# Editing a minibinder against a Streptomyces DJ-1/PfpI family protein

The site on this Streptomyces DJ-1/PfpI family protein mixes nonpolar side chains with acidic and basic ones, spread over helices, strands and loops. A binder has to cover the oily surface without stranding charged groups away from water.

Target sequence: MNRPVPTHRIALLAFPGIRAFDVSVITEVWGVDRTDRGVPAFELRRVAAGPAPVPMRGGLALTPDRTLAWLPRAGLVLVPGLDEHTAPAPEPVLAALRRAHARGTAIAALCGGAFTLAQAGLLDGRR

Starting binder, 65 residues: MEKTIEEQFLDIIKELVKILKEFRDDGDFYFALRRFLIDSILDMQFVGESEKFLEELEKILESIS

Predicted complex (target, then binder):
């Protein structure tokens, strides 16, 4: 029997200031084919507000695959951590996260990405 | 009805731990998945509010450390 997996379409949210380390971790887990071992064929896409390369520390830049319009196709949205705590996520990214949450899409954050979820208001349901 | 972010996170993490245990012989995948799990759990420990959720996260973190 196959183990449950949350989805085959995975969105890596990309915006200025995301950590290159987290991008590499996500890519290794979700972006490398291991179907010969029974891992589903994941479709990982780097999703950004626009087509321009997304700057990261150290002179690195991430080339997006898709715009935010693709996000409804994803069953899991991954929010990388940030290099600096003070940089706010762009409003289009926050709006897209709110819509994904309203659709019931699974969202996971890494190392400081929870600040982005908080900015989107997705942590308010706790009491 | 809809699961909370804490409940969704915990479901995902538990499934990933099962996968991690099956891939000890694939060092790149094992390392990356273990880092993903540790980093995401630590992040959620800073913002999580449910005592049960935080206890579950601590147990998982210990099991993969």
């Amino acid at each position: 029997m196959n183990r449950p997996v949350p989805t085959h379409r995975i969105a890596l949210l990309a915006f200025p200031g995301i950590r290159a380390f987290d991008v590499s971790v996500i890519t290794e887990v979700w972006g490398v084919d291991r179907t010969d071992r029974g891992v589903p064929a994941f479709e990982l896409r780097r999703v950004a507000a626009g087509p321009a390369p997304v700057p990261m520390r150290g002179g690195l830049a991430l080339t997006p695959d898709r715009t935010l319009a693709w996000l409804p196709r994803a069953g899991l949205v991954l929010v990388p951590g940030l290099d600096e705590h003070t940089a706010p996520a762009p409003e289009p990214v926050l709006a897209a996260l709110r819509r994904a949450h309203a659709r019931g899409t699974a969202i996971a954050a890494l190392c400081g990405g929870a600040f982005t979820l908080a900015q989107a208001g997705l942590l308010d349901g706790r009491r | 009805m809809e699961k909370t972010i804490e409940e969704q996170f915990l479901d995902i993490i538990k499934e990933l731990v099962k996968i991690l245990k099956e891939f000890r012989d694939d060092g790149d995948f094992y390392f990356a998945l273990r880092r993903f799990l540790i980093d995401s759990i630590l992040d959620m420990q800073f913002v999580g509010e449910s005592e049960k959720f935080l206890e579950e996260l601590e147990k998982i973190l210990e099991s993969i450390s």

All structures and outcomes here are computed rather than measured, with each effect judged by comparing predicted interfaces. Edits are made to the binder, and each design is compared with the template, the best binder up to that point.

## Design 1: p.Glu2Ile

Predicted affinity is essentially unchanged by p.Glu2Ile. The edit trades an acid for a branched hydrocarbon in the binder's N-terminal loop. Neither the starting binder nor the variant can be placed reliably on the target, so there are no contacts to compare. The starting binder remains the template.

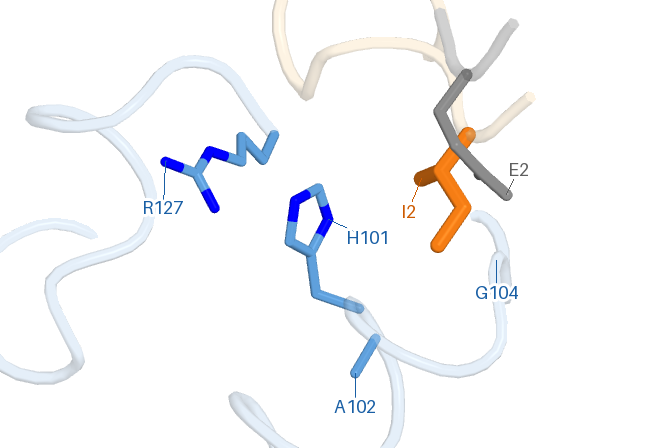
The p.Glu2Ile edit, with the old side chain in gray, the new one in orange, and target His101, Ala102, Gly104 and Arg127 in blue. Each close-up shows one of several predicted models, with close polar atoms joined by dashes; only those that persist from model to model count as bonds in the text.

## Design 2: p.Gln8Lys, p.Phe29Tyr, p.Ser40Ala and p.Asp43Ser

Together, p.Gln8Lys, p.Phe29Tyr, p.Ser40Ala and p.Asp43Ser give a predicted gain. The binder now takes up a defined position, with Lys8 of helix 1 against target Thr7. On helix 2, Tyr29 meets target Glu28 and Arg34, Ala40 grazes target Ala108 and Ala109, and Ser43 hydrogen-bonds to the backbone of target Ala109.

Removing a charge and a hydroxyl beside this nonpolar strand may make it easier to cover, but no single edit can take the credit. All four enter the template.

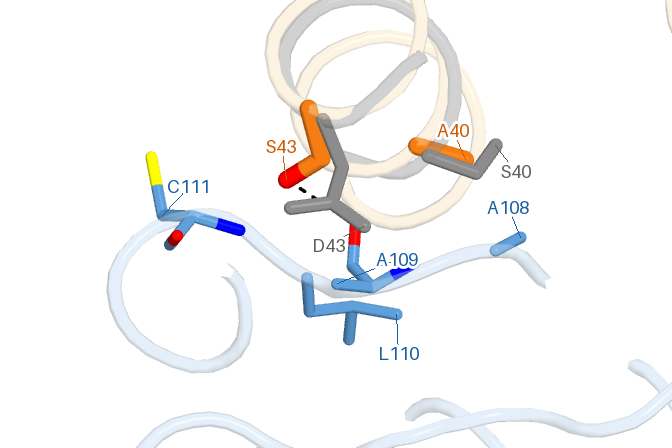
The p.Asp43Ser and p.Ser40Ala edits beside target Ala108 to Cys111, with the old binder laid onto the new pose.

## Design 3: p.Ile12Leu, p.Phe23Tyr, p.Phe31Val and p.Ala32Leu

Combining p.Ile12Leu, p.Phe23Tyr, p.Phe31Val and p.Ala32Leu makes a poorer predicted binder. In the template, Ile12 touches target Thr7 and Trp30, while loop residue Phe23 lies against target Arg34, Arg37 and Val39. Binder Phe31 and Ala32 meet target Phe21 and Glu28, respectively. The variant has no dependable placement, perhaps because several contacting side chains change shape at once. None of the edits is kept.

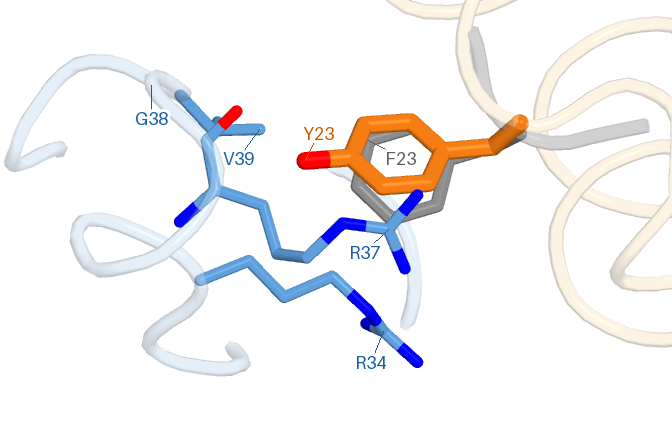
The p.Phe23Tyr edit, overlaid on the template's pose, with target Arg34, Arg37, Gly38 and Val39.

## Design 4: p.Ala32Glu

The edit p.Ala32Glu is expected to reduce affinity. Ala32, on binder helix 2, rests against target Glu28. Glutamate would bring both bulk and a like charge to that spot, which may be why the variant finds no settled position. Alanine stays.

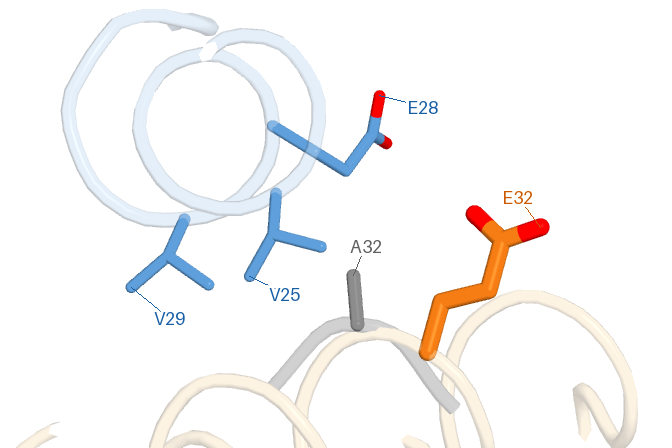
The p.Ala32Glu edit, overlaid on the template's pose, with target Val25, Glu28 and Val29.

## Design 5: p.Phe46Ser

With p.Phe46Ser, predicted affinity falls sharply. Phe46 on binder helix 2 only brushes target Ala114, Leu123 and Arg126, yet the serine variant cannot be placed with confidence. Such light contacts do not explain so large an effect, though the ring might support the binder's own fold. The template keeps phenylalanine.

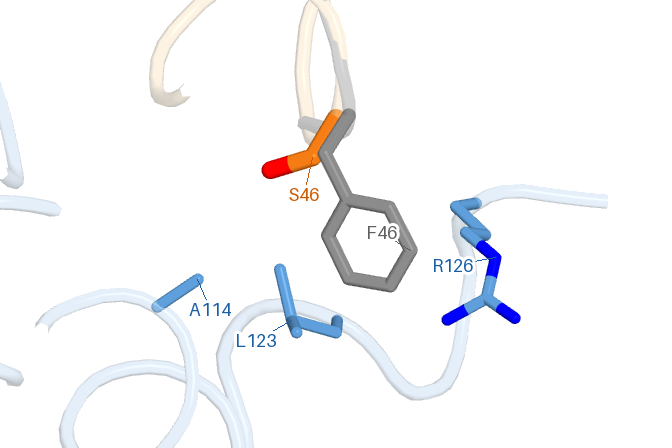
The p.Phe46Ser edit, overlaid on the template's pose, with target Ala114, Leu123 and Arg126.

## Design 6: p.Glu15Phe

A large predicted gain follows p.Glu15Phe. Glutamate at this helix 1 position has no lasting contact, whereas phenylalanine reaches target Arg3, Val5, Pro6, Pro40 and Phe42. These loop residues form a mostly nonpolar patch, which an aromatic ring can plausibly shield from water.

Contacts shift elsewhere too. Binder Ile5 moves from target Thr105 and Ala106 to His101, and binder Lys8 gains a hydrogen bond to the backbone of target Gly104. Binder Ile12 picks up target Pro6, while binder Phe23 leaves target Arg34. This design becomes the template.

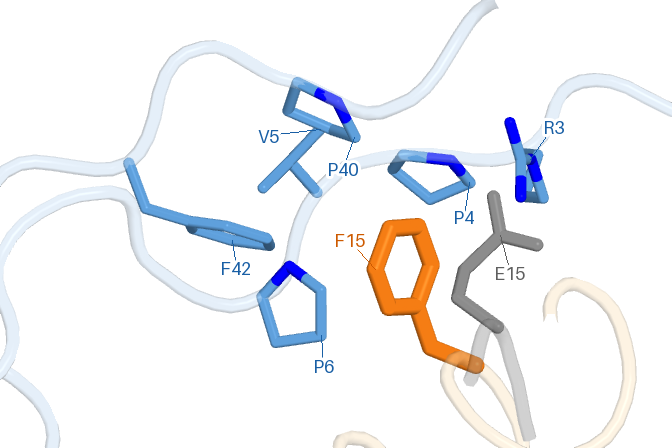
The p.Glu15Phe edit with target Arg3 to Pro6, Pro40 and Phe42.

## Design 7: p.Val47Trp

The edit p.Val47Trp leaves predicted affinity about level. On binder helix 2, Val47 touches target Leu123, and its backbone hydrogen-bonds to target Arg126. Tryptophan lacks that bond but spreads across target His101, Ile107, Leu117, Leu122 and Leu123. The wider coverage may simply offset the missing bond and the cost of fitting a large ring. Valine is retained.

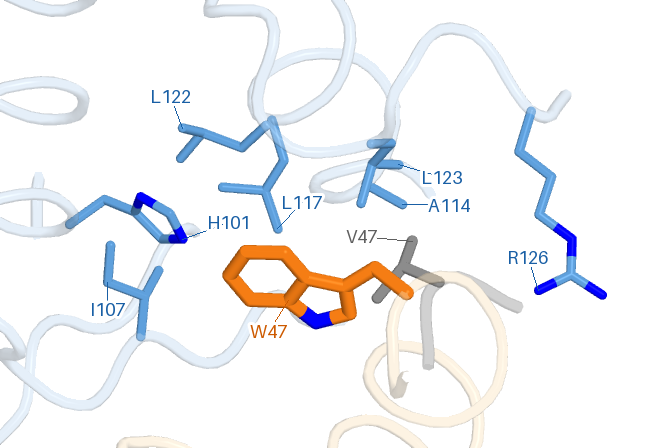
The p.Val47Trp edit among target residues including His101, Ile107, Leu117, Leu122 and Leu123.

## Design 8: p.Lys8Gln, p.Ile12Ser, p.Phe15Trp and p.Asp25Gln

The set p.Lys8Gln, p.Ile12Ser, p.Phe15Trp and p.Asp25Gln brings a large predicted loss. In the template, Lys8 bonds to the backbone of target Gly104, and Ile12 sits among target Pro6, Trp30 and Leu76. Binder Phe15 covers the nonpolar loop patch, and binder Asp25 forms a salt bridge with target Arg37. The variant lacks a reliable binding mode, and the effects of altered charge, polarity and size cannot be separated. The template stands.

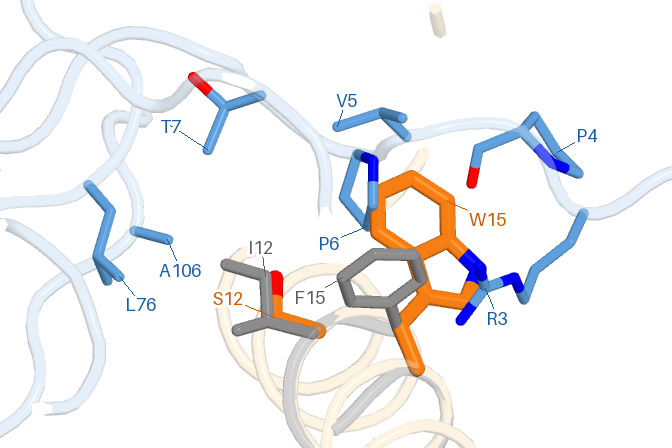
The p.Phe15Trp and p.Ile12Ser edits, overlaid on the template's pose, with target Arg3 to Thr7, Leu76 and Ala106.

## Design 9: p.Phe23Asn

The p.Phe23Asn variant is a much poorer predicted binder. Phe23 in the binder's loop leans on target Arg37 and Val39, whereas asparagine offers only a hydrogen bond to that arginine. Binder Glu22 also loses its backbone bond to target Arg37, and binder Ile5 parts from target His101. The new polar contact apparently cannot replace the ring's nonpolar coverage, and the edit is dropped.

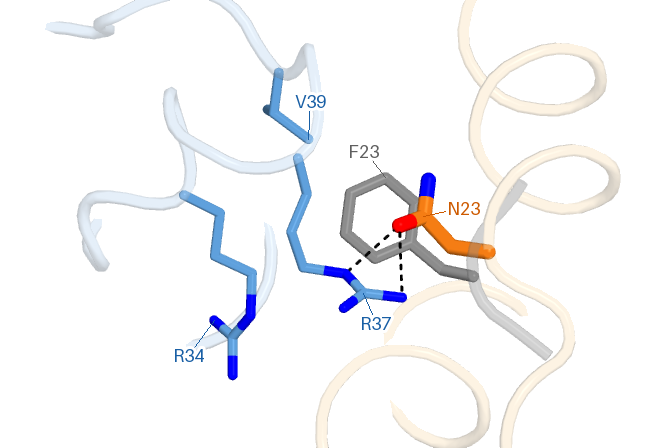
The p.Phe23Asn edit with target Arg34, Arg37 and Val39.

## Design 10: p.Ile12Val, p.Phe15Gln, p.Glu22Asp and p.Asp39Pro

Predicted affinity falls steeply with p.Ile12Val, p.Phe15Gln, p.Glu22Asp and p.Asp39Pro. The first two edits remove nonpolar bulk facing target Trp30 and the loop patch. Binder Glu22 bonds to target Arg37 through its backbone, which aspartate could in principle also do. Binder Asp39 touches target Leu110 and Cys111 near the like-charged target Asp22; proline removes that charge but may distort helix 2. The variant's placement is uncertain, no one cause is isolated, and all four edits are discarded.

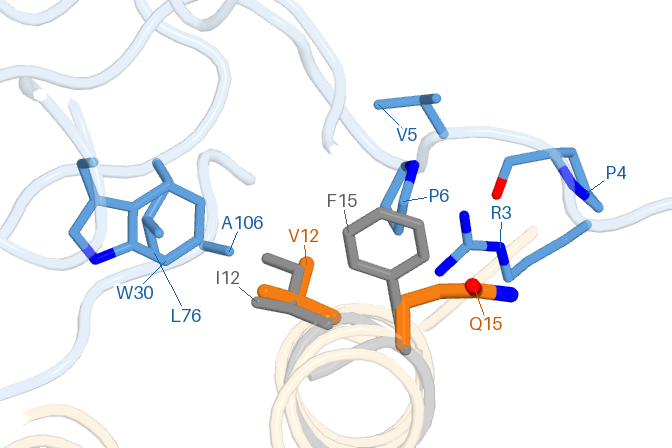
The p.Phe15Gln and p.Ile12Val edits, overlaid on the template's pose, with target Arg3 to Pro6, Trp30, Leu76 and Ala106.

## Design 11: p.Ile19Leu

Predicted affinity rises with p.Ile19Leu. Both isomers contact target Val39 from helix 1, so the local contact does not explain the difference. Elsewhere, binder Tyr29 gains a hydrogen bond to the backbone of target Val29, while binder Glu22 loses its backbone bond to target Arg37. Leucine's different branching may let the binder settle more comfortably. The edit joins the template.

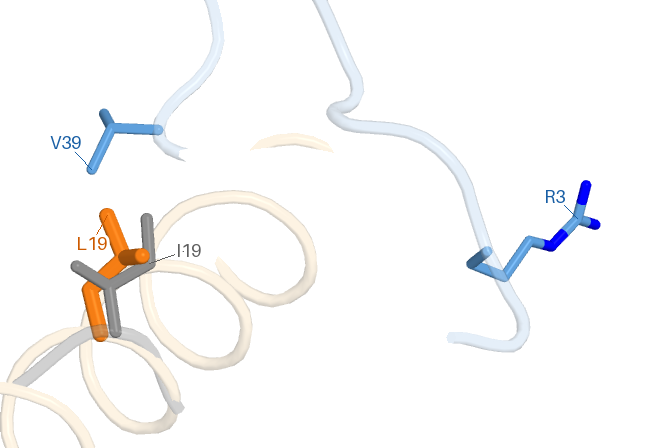
The p.Ile19Leu edit with target Arg3 and Val39.

## Design 12: p.Tyr29Asp, p.Ala32Trp, p.Arg35Val and p.Ser43Ile

Jointly, p.Tyr29Asp, p.Ala32Trp, p.Arg35Val and p.Ser43Ile are expected to reduce affinity greatly. All lie on helix 2, and the variant has no well-defined position. Judging from the template, the first two edits put an acid and a bulky ring near target Glu28. The third shortens a side chain that lies along target Phe21 and Val25, and the fourth removes the hydroxyl bonded to the backbone of target Ala109. Any of these could contribute, and none is carried forward.

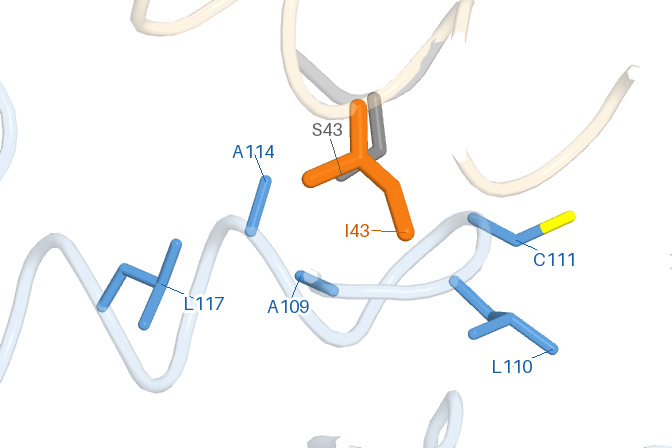
The p.Ser43Ile edit, overlaid on the template's pose, with target Ala109 to Cys111, Ala114 and Leu117.

## Design 13: p.Phe15Gln

On its own, p.Phe15Gln causes a large predicted loss. The binder's phenylalanine nestles against target Val5, Pro40 and Phe42, but glutamine merely skims target Arg3 and Val5. Binder Ile5 and Phe36 also lose touch with target His101 and Val29, respectively. Like the earlier glutamate, glutamine seems too polar for this patch. Phenylalanine stays.

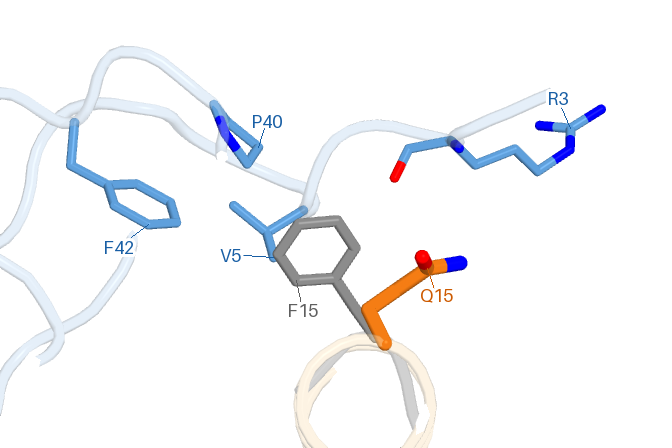
The p.Phe15Gln edit with target Arg3, Val5, Pro40 and Phe42.

## Design 14: p.Tyr29Asn

The edit p.Tyr29Asn yields a far poorer predicted binder. Binder Tyr29 lies across target Glu28, Val29 and Arg34 and hydrogen-bonds to that valine's backbone. Asparagine is probably too short to supply both the surface and the bond, and the variant no longer docks convincingly. The template keeps tyrosine.

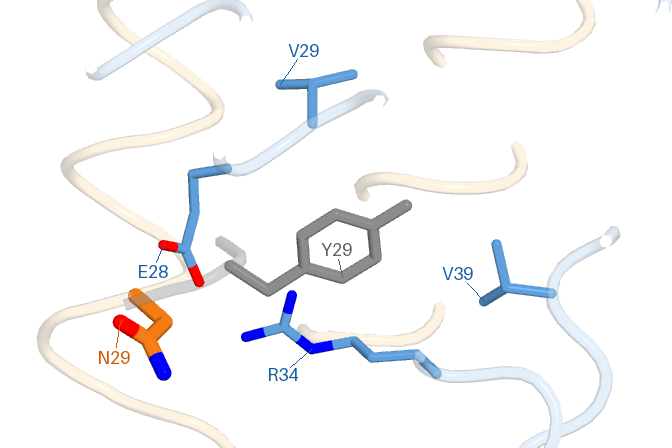
The p.Tyr29Asn edit, overlaid on the template's pose, with target Glu28, Val29, Arg34 and Val39.

## Design 15: p.Leu19Trp

A predicted loss accompanies p.Leu19Trp. Leucine touches only target Val39, while tryptophan extends to target Pro40 and Phe42 as well. However, binder Phe15 loses those same partners, which suggests that the larger ring displaces a well-placed neighbour. Leucine is retained.

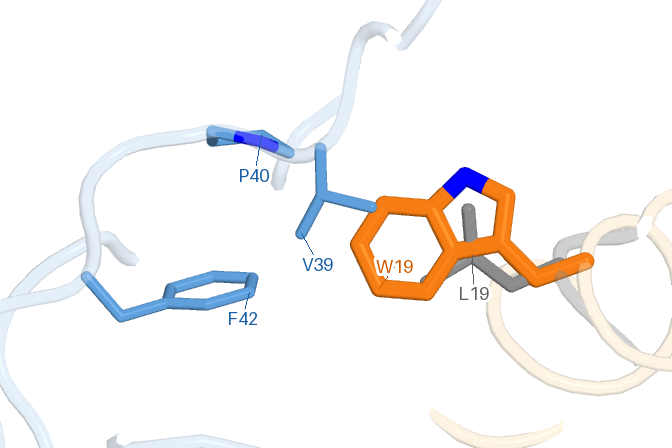
The p.Leu19Trp edit with target Val39, Pro40 and Phe42.

## Design 16: p.Lys14Arg

Predicted affinity holds about steady with p.Lys14Arg. Neither side chain makes a persistent target contact from this helix 1 position, and the positive charge is conserved. The template is unchanged.

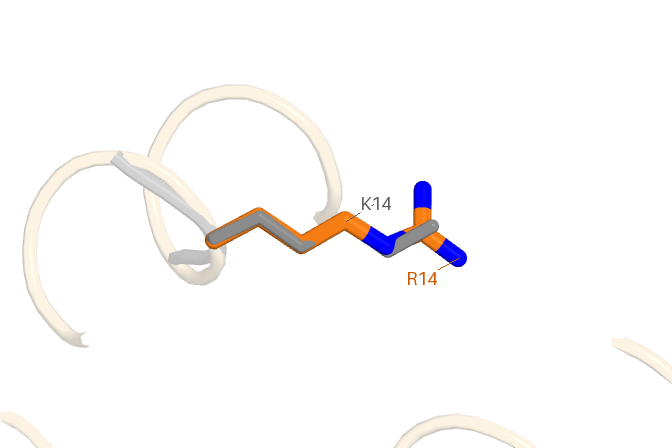
The p.Lys14Arg edit, with no target residue near enough to draw.

## What this target wants from a binder

Design 11 is the best overall and a far better predicted binder than the start, with a confidently modelled interface. It carries p.Gln8Lys, p.Glu15Phe, p.Ile19Leu, p.Phe29Tyr, p.Ser40Ala and p.Asp43Ser.

Final sequence: MEKTIEEKFLDIIKFLVKLLKEFRDDGDYYFALRRFLIDAILSMQFVGESEKFLEELEKILESIS

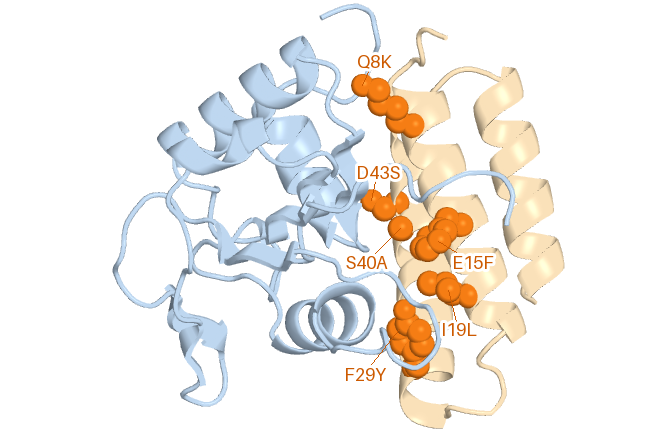
The whole final complex, with the target pale blue, the binder pale orange, and side chains that differ from the start as orange spheres.

The predictions favor aromatic side chains at binder positions 15, 23 and 29: phenylalanine against target Val5, Pro40 and Phe42, phenylalanine against target Arg37 and Val39, and tyrosine reaching the backbone of target Val29. They also favor leucine at position 19, alanine over glutamate at 32 and, for reasons the contacts leave unclear, phenylalanine over serine at 46.

Other modelled features are not tested singly. Binder Ile12, Leu16 and Phe36 gather around target Trp30, and binder Lys8 and Ser43 hydrogen-bond to the target backbone. Binder Asp25 and Asp26 pair with target Arg37 and Arg34, respectively.

The predictions disfavor replacing the rings at binder positions 15, 23, 29 and 46 with smaller polar side chains, placing an acid at 32 opposite target Glu28, and adding bulk at 19 that crowds binder Phe15.